Biochemist: How does a helical minibinder cover a surface where greasy side chains lie among charges and exposed backbone? Our target is a bacterial LuxR-family regulatory protein from Enterobacteriaceae.

Target sequence: MLKIKNDYFTLSVDLSSGRLTRKEKEIIRLLLAGYDAMTVSILTERSVKTVSTQKLSAYKKLGVKSDLTLFPVLIKRWGMQVSCHTQPLISGRPADAGSDLTHESGQ

Starting binder: SEEEAARRMIRFARTNIGLIRGVLEYGNARQRREVLRAVNAMLGDAEAVSEAATDEETRRFLRRLLRRLRRLRRRLRALQ

Predicted starting complex, target first:
């Protein structure tokens, strides 16, 4: 189960039946977290060419034909769950939600 | 910081547009409502960091991002 949370969304998807390698899962996880291929290259300490090759290998196993179809395929074929952060508890962090919600900005 | 917020927004925009479109095309009504709320929040954040951006390349990217988010918002609202 891959689970990714950002400021706007929580994503979860079970890709185990795709038989991805550990390296391929790492790349998919980073792409879902919002990183582009250059940043993935830096974070994984691999060349951009190596990242591209591993990404394309993962895409083939997942049935993804291009970067543009990654999220559509994950939603439709793989049942990726997408939740929006609908409550202010996330904005400005949980601790800030308990601190009156109004300001840290000095206004 | 404002520049840190701009970098985060740019990073999320480059890949989260595909997520929003995927939900637009294949999401259910609840997911579309949730994503619409997120897009409204993104528009607010992108407008704020656009005012803070001093780099012309960054400002150009943010203007383009705002246009795309507003278009996606219109499409999401049409399906409500």
């Amino acid at each position: 189960m891959l689970k990714i949370k950002n400021d706007y969304f929580t994503l979860s998807v079970d890709l185990s039946s795709g038989r991805l390698t550990r390296k391929e899962k790492e790349i998919i996880r980073l792409l879902l977290a919002g990183y582009d291929a250059m940043t993935v290259s830096i974070l994984t300490e691999r060349s951009v060419k190596t990242v591209s090759t591993q990404k394309l290998s993962a895409y083939k196993k997942l049935g993804v034909k291009s970067d543009l179809t990654l999220f559509p395929v994950l939603i439709k074929r793989w049942g990726m769950q997408v939740s929006c952060h609908t409550q202010p508890l996330i904005s400005g962090r949980p601790a800030d939600a308990g601190s009156d919600l109004t300001h840290e900005s000095g206004q | 910081s404002e520049e840190e917020a701009a970098r985060r927004m740019i990073r999320f925009a480059r890949t989260n547009i595909g997520l929003i479109r995927g939900v637009l095309e294949y999401g259910n009504a609840r997911q579309r409502r949730e994503v619409l709320r997120a897009v409204n929040a993104m528009l607010g954040d992108a407008e704020a960091v656009s005012e803070a951006a001093t780099d012309e390349e960054t400002r150009r990217f943010l203007r383009r991002l705002l246009r795309r988010l507003r278009r996606l918002r219109r499409r999401l609202r049409a399906l409500q």

Structural biologist: It has to bury hydrocarbon without stranding polar groups away from water. All the complexes here are modelled, so structures and binding outcomes are predictions, not measurements.

Biochemist: Each candidate comes from the parent, the best binder so far. What about the replacements Arg21→Ile, Val23→Ala and Glu34→Asn?

Structural biologist: Arg21 has no steady partner, Val23 rests on target Ile75 and Val82, and Glu34 hydrogen-bonds to the target's Cys84 backbone. Computed binding goes down sharply. No reliable pose emerges, and the replacements cannot be judged separately.

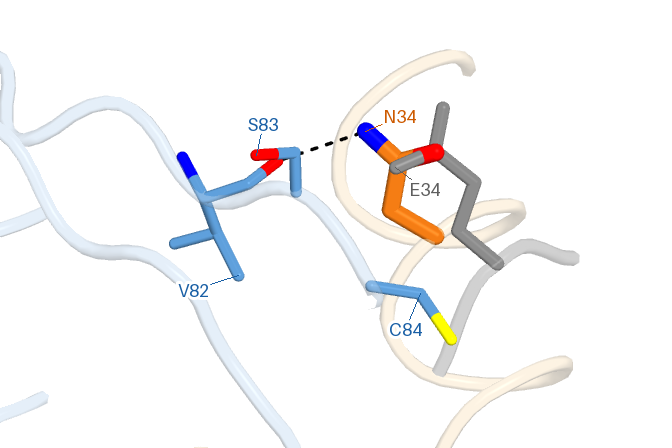
Glu34→Asn near target Val82, Ser83 and Cys84, with the old side chain gray, the new orange and target residues blue. These views use one predicted model apiece and draw its polar contacts as dashes; the discussion ignores those that don't recur across predictions.

Biochemist: And Phe12→Trp, Asn16→Tyr and Gly22→Phe?

Structural biologist: Phe12 lies against target Asn6 and Asp7, Asn16 grazes target Asn6 and Phe9, and Gly22 skims target Pro72 and Ile75. Predicted binding is greatly reduced, with placement uncertain. The combined bulk may crowd the first helix off the surface.

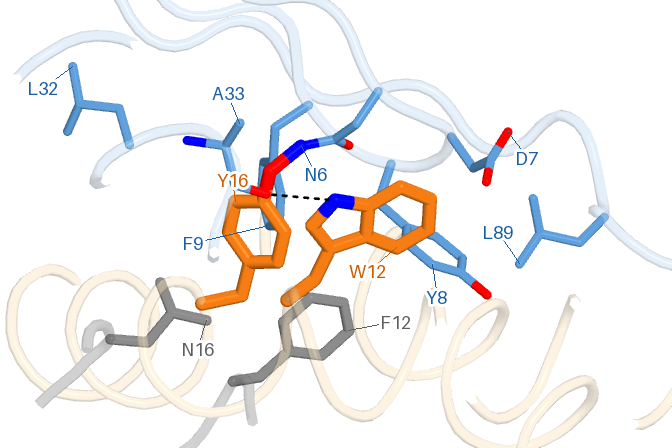
Phe12→Trp and Asn16→Tyr near target Asn6, Asp7, Tyr8 and Phe9.

Biochemist: What does Glu34→His do alone, given that bond to target Cys84?

Structural biologist: It is expected to hurt. Histidine keeps the bond and touches target Ser83 and Cys84, while binder Met9 leaves target Tyr8. That loss or the missing negative charge might matter.

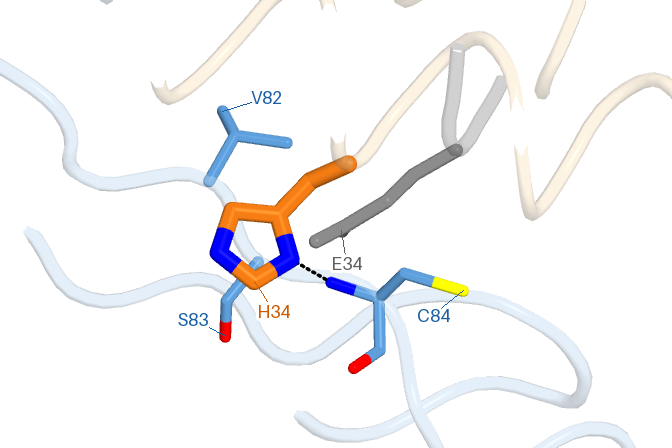
Glu34→His beside target Val82, Ser83 and Cys84.

Biochemist: How about Met9→Glu, Glu34→Arg and Phe61→Arg?

Structural biologist: Met9 meets target Tyr8, Glu34 bonds to target Cys84, and Phe61, on the third helix, makes no lasting target contact. Computed binding drops steeply, leaving no dependable pose. Charging two hydrophobic positions could disturb both interface and fold.

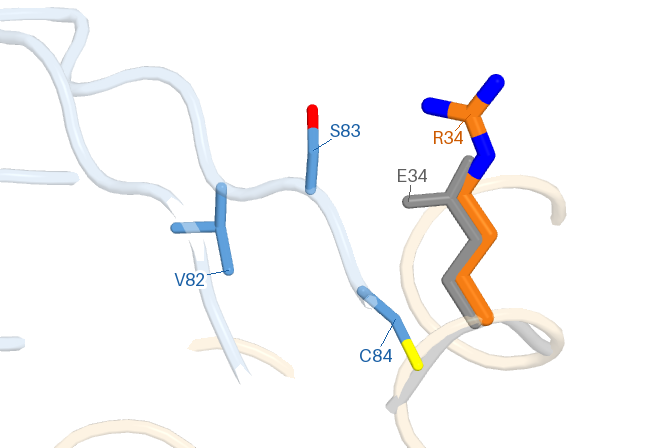
Glu34→Arg beside target Val82, Ser83 and Cys84.

Biochemist: And Phe12→Ile, removing the ring against target Asn6 and Asp7?

Structural biologist: Predicted binding is essentially unchanged, so the parent stays. Isoleucine contacts target Asp7 and Tyr8, and that tyrosine gains packing from binder Asp45 but loses binder Met9. The ring seems dispensable.

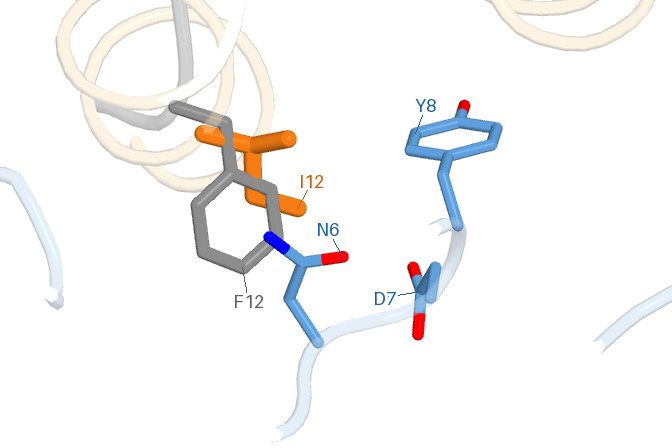
Phe12→Ile near target Asn6, Asp7 and Tyr8.

Biochemist: What happens with Leu19→Trp?

Structural biologist: Leu19 nestles among target Phe9, Leu11, Phe71 and Val82. The replacement is expected to hurt badly. With no trustworthy pose, I can only infer that the indole is too large for this hydrophobic patch.

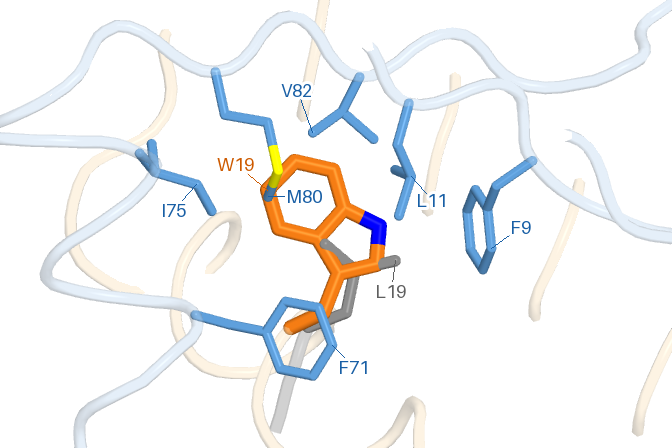
Leu19→Trp among target Phe9, Leu11, Phe71 and Val82.

Biochemist: Suppose Phe12→Ile comes with Asn16→Lys and Glu34→Asn?

Structural biologist: The old residues respectively touch target Asn6 and Asp7, brush target Asn6 and Phe9, and bond to target Cys84. Computed binding goes far down, and the pose is unresolved. Since Ile12 alone is tolerated, suspicion falls on the other replacements or the combination.

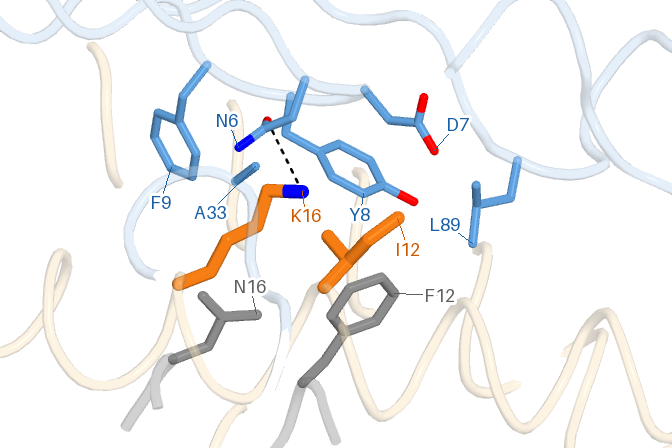
Asn16→Lys and Phe12→Ile near target Asn6, Asp7, Tyr8 and Phe9.

Biochemist: What about Thr15→Leu?

Structural biologist: Thr15 sits against target Gly34 and hydrogen-bonds to its backbone. Predicted binding is reduced. Leucine reaches target Leu32, Ala33, Gly34 and Phe71, but broader packing apparently cannot repay the lost hydrogen bond.

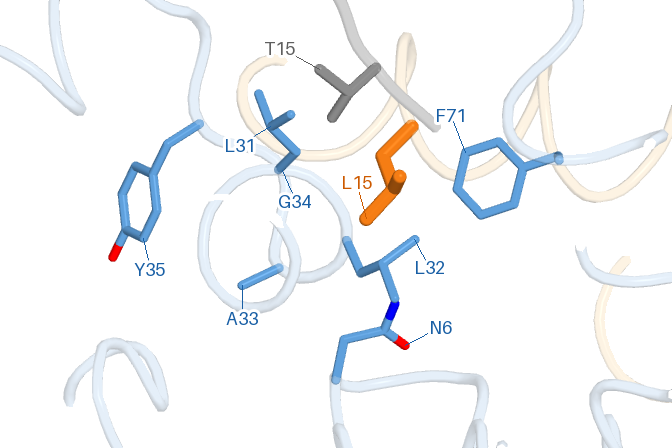
Thr15→Leu near target Leu32, Ala33, Gly34 and Phe71.

Biochemist: And Tyr26→Glu, Gln31→Leu and Ala41→Leu?

Structural biologist: Tyr26 leans on target Pro72 and Lys76. On the second helix, Gln31 grazes target Met80 and Val82, and Ala41 meets target Tyr8. Computed binding goes up, and this candidate becomes the parent. Glu26 contacts target Pro72, Ile75 and Lys76, Leu31 covers target Val82, and Leu41 stays against target Tyr8. The leucines may bury more surface, and glutamate may complement the lysine's charge, but no contribution is isolated.

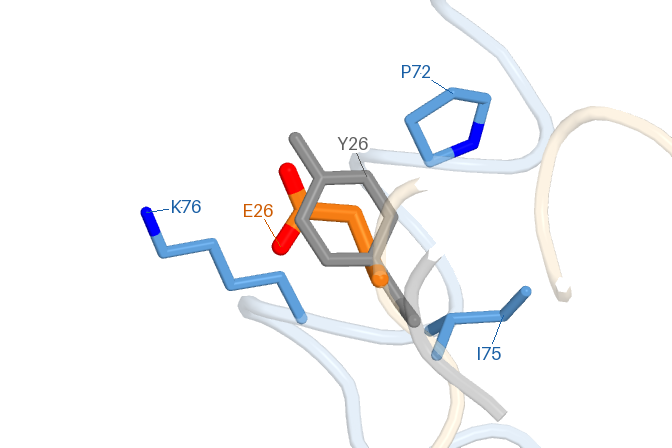
Tyr26→Glu beside target Pro72, Ile75 and Lys76.

Biochemist: From there, what of Phe12→Leu, Leu19→Tyr and Glu34→Thr?

Structural biologist: Phe12 now touches target Asn6 and Ala33, Leu19 occupies its hydrophobic patch, and Glu34 retains its backbone bond. The set is expected to hurt. Leu12 meets target Asp7, and Thr34 touches target Cys84 without that bond. Tyr19 bonds to the target's Leu32 backbone but loses target Val82, and binder Met9 leaves target Tyr8. These losses may outweigh the new bond.

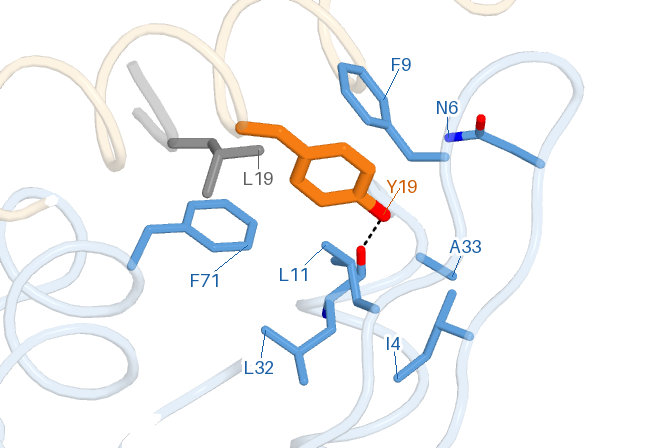
Leu19→Tyr among target Phe9, Leu11, Leu32 and Phe71.

Biochemist: What does Asn16→Tyr do by itself?

Structural biologist: In this parent, Asn16 rests on target Phe9. Predicted binding is improved, and Tyr16 is carried forward. It keeps that partner, plausibly offering better aromatic packing. Binder Arg11 and Arg14 gain contact with target Gly34, and binder Phe12 with target Tyr8, although Leu19 loses target Phe9 and Glu26 loses target Ile75.

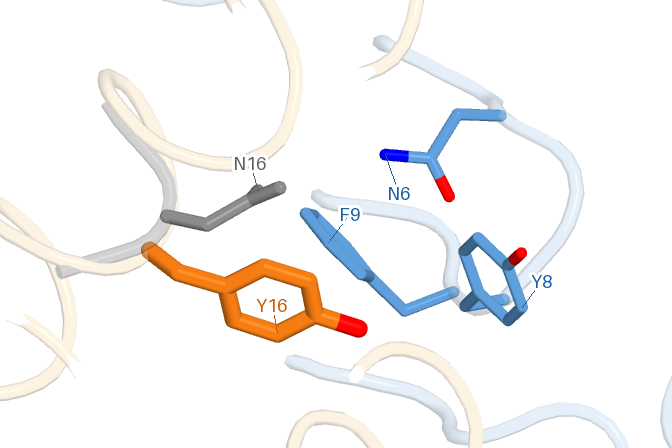
Asn16→Tyr near target Asn6, Tyr8 and Phe9.

Biochemist: And Phe12→Asn, where the ring now lies against target Asn6 and Tyr8?

Structural biologist: Computed binding goes up, making this the parent. Asn12 only brushes target Asn6, Ala33 and Gly34, but the pose shifts. Binder Tyr16 gains target Asn6 and Tyr8, and binder Arg8 settles against target Asp7, while binder Arg11 and Arg14 lose hydrogen bonds. Perhaps a smaller neighbour makes room for Tyr16.

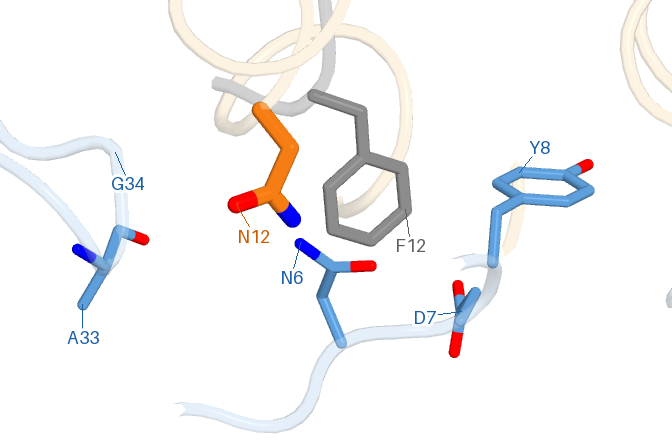
Phe12→Asn near target Asn6, Tyr8, Ala33 and Gly34.

Biochemist: How do Glu25→Gly, Glu26→Met and Gly27→Glu fare?

Structural biologist: Glu25 skims target Pro72, Glu26 contacts target Pro72, Ile75 and Lys76, and Gly27, in a loop, grazes target Ile75. Predicted binding is much reduced. The pose shifts, Met26 lacks the lysine contact, and neither neighbour holds a steady partner. Losing that contact could contribute, as could moving glycine from loop to helix.

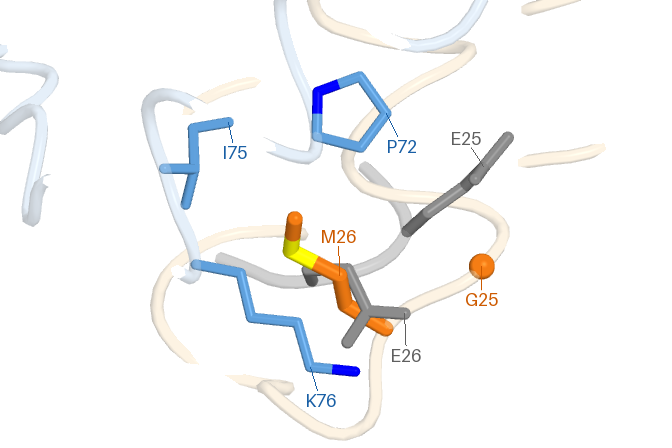
Glu26→Met and Glu25→Gly beside target Pro72, Ile75 and Lys76.

Biochemist: What about Arg14→Met, Gly22→Asp and Glu34→Gly?

Structural biologist: Arg14 lightly touches target Gly34 and Asp36, Gly22 skims target Phe71, Pro72 and Ile75, and Glu34 rests on target Cys84. Computed binding plunges, with no credible pose. Aspartate may be costly against nonpolar surface, and glycine may loosen the second helix.

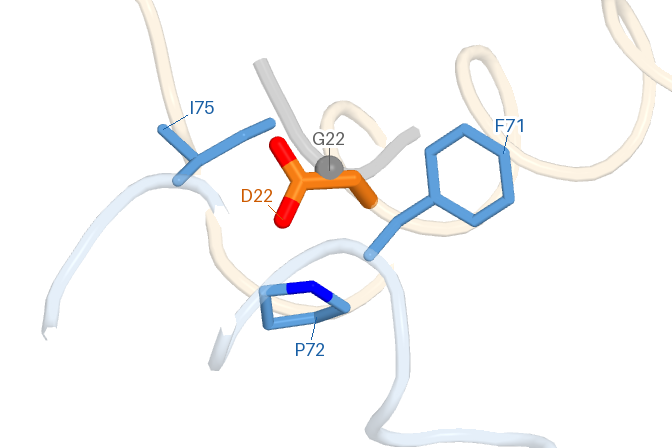
Gly22→Asp near target Phe71, Pro72 and Ile75.

Biochemist: And Glu34→Arg, Ala38→Trp and Gly44→Glu?

Structural biologist: Glu34 meets target Cys84, Ala38 fits against target Phe9 and Cys84, and Gly44 just reaches target Arg93. Together the replacements are expected to hurt. Arg34 bonds to the target's Val82 backbone, Trp38 adds target Val82 and Ser83, and Glu44 finds no stable partner. Binder Asp45 loses its bond to the target's Leu89 backbone, perhaps because added bulk displaces the helix.

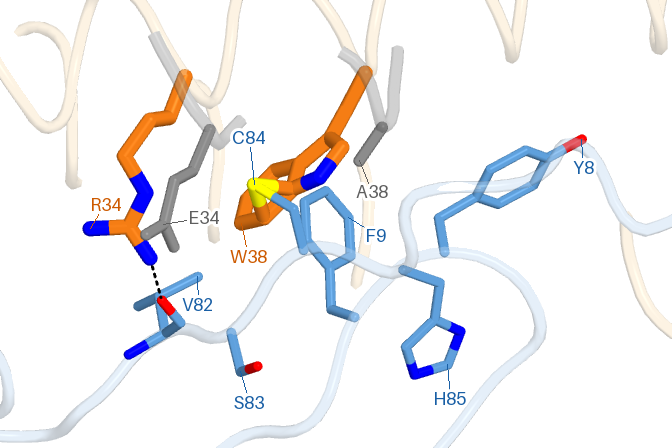
Ala38→Trp and Glu34→Arg near target Phe9, Val82, Ser83 and Cys84.

Biochemist: What happens with Arg8→Asn, Val35→Phe and Gly44→Ser?

Structural biologist: Arg8 forms a salt bridge with target Asp7, Val35 brushes target Phe9 and Cys84, and Gly44 grazes target Arg93. Predicted binding is severely reduced. Asn8 hardly reaches the aspartate, Phe35 presses on target Phe9 and Val82, and Ser44 has no steady contact. Binder Leu31, Glu34 and Asp45 lose packing against target Val82, Cys84 and Ile90, respectively. Lost charge pairing and crowding are both plausible causes.

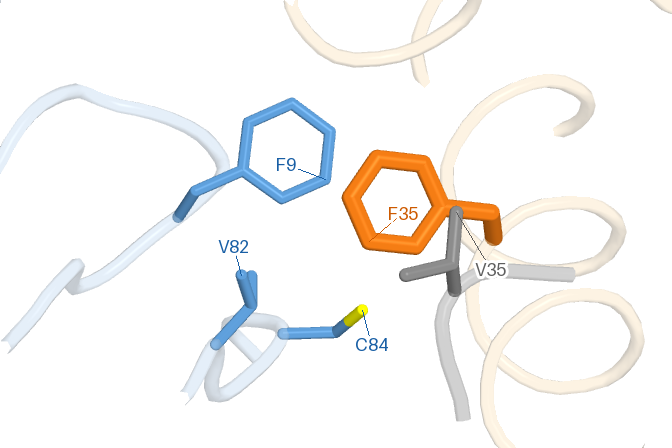
Val35→Phe near target Phe9, Val82 and Cys84.

Biochemist: Which candidate is best overall?

Structural biologist: The one carrying Phe12→Asn, Asn16→Tyr, Tyr26→Glu, Gln31→Leu and Ala41→Leu. Its predicted binding is greatly improved over the start, and its interface is modelled with confidence.

Final binder: SEEEAARRMIRNARTYIGLIRGVLEEGNARLRREVLRAVNLMLGDAEAVSEAATDEETRRFLRRLLRRLRRLRRRLRALQ

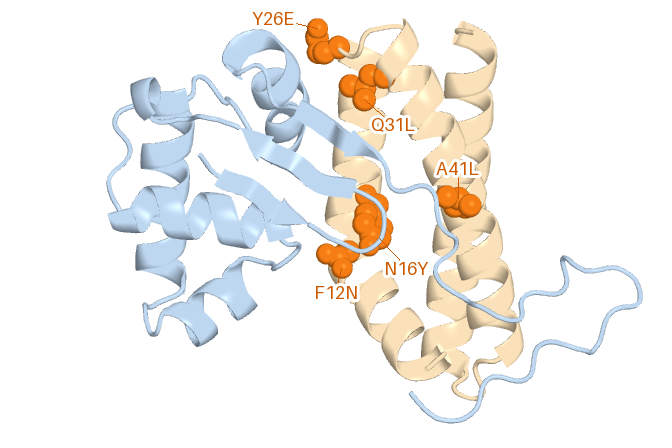
The whole final complex, with the target pale blue, the binder pale orange and side chains that differ from the start as orange spheres.

Biochemist: So what does this target want from a binder?

Structural biologist: The predictions favor a hydrophobic centre of moderate bulk: Leu19 among target Phe9, Leu11, Phe71 and Val82, with Ala38 and Met42 also against target Phe9. They favor aromatic Tyr16 beside a smaller, polar Asn12, and a hydrogen-bonding Thr15 at target Gly34. Glu26, Leu31 and Leu41 are supported as a group, finally meeting target Lys76, Val82 and Pro88, respectively, among others. At the edges, Arg8 pairs with target Asp7 and Asp45 with target Arg93, though neither is tested alone.

The predictions argue directly against tryptophan at binder position 19, leucine at 15 and histidine at 34. Every candidate replacing Glu34 has lower computed binding, so keeping it is prudent. Enlarging binder Gly22, Val35 or Ala38 also looks risky, although that evidence comes only from combined replacements.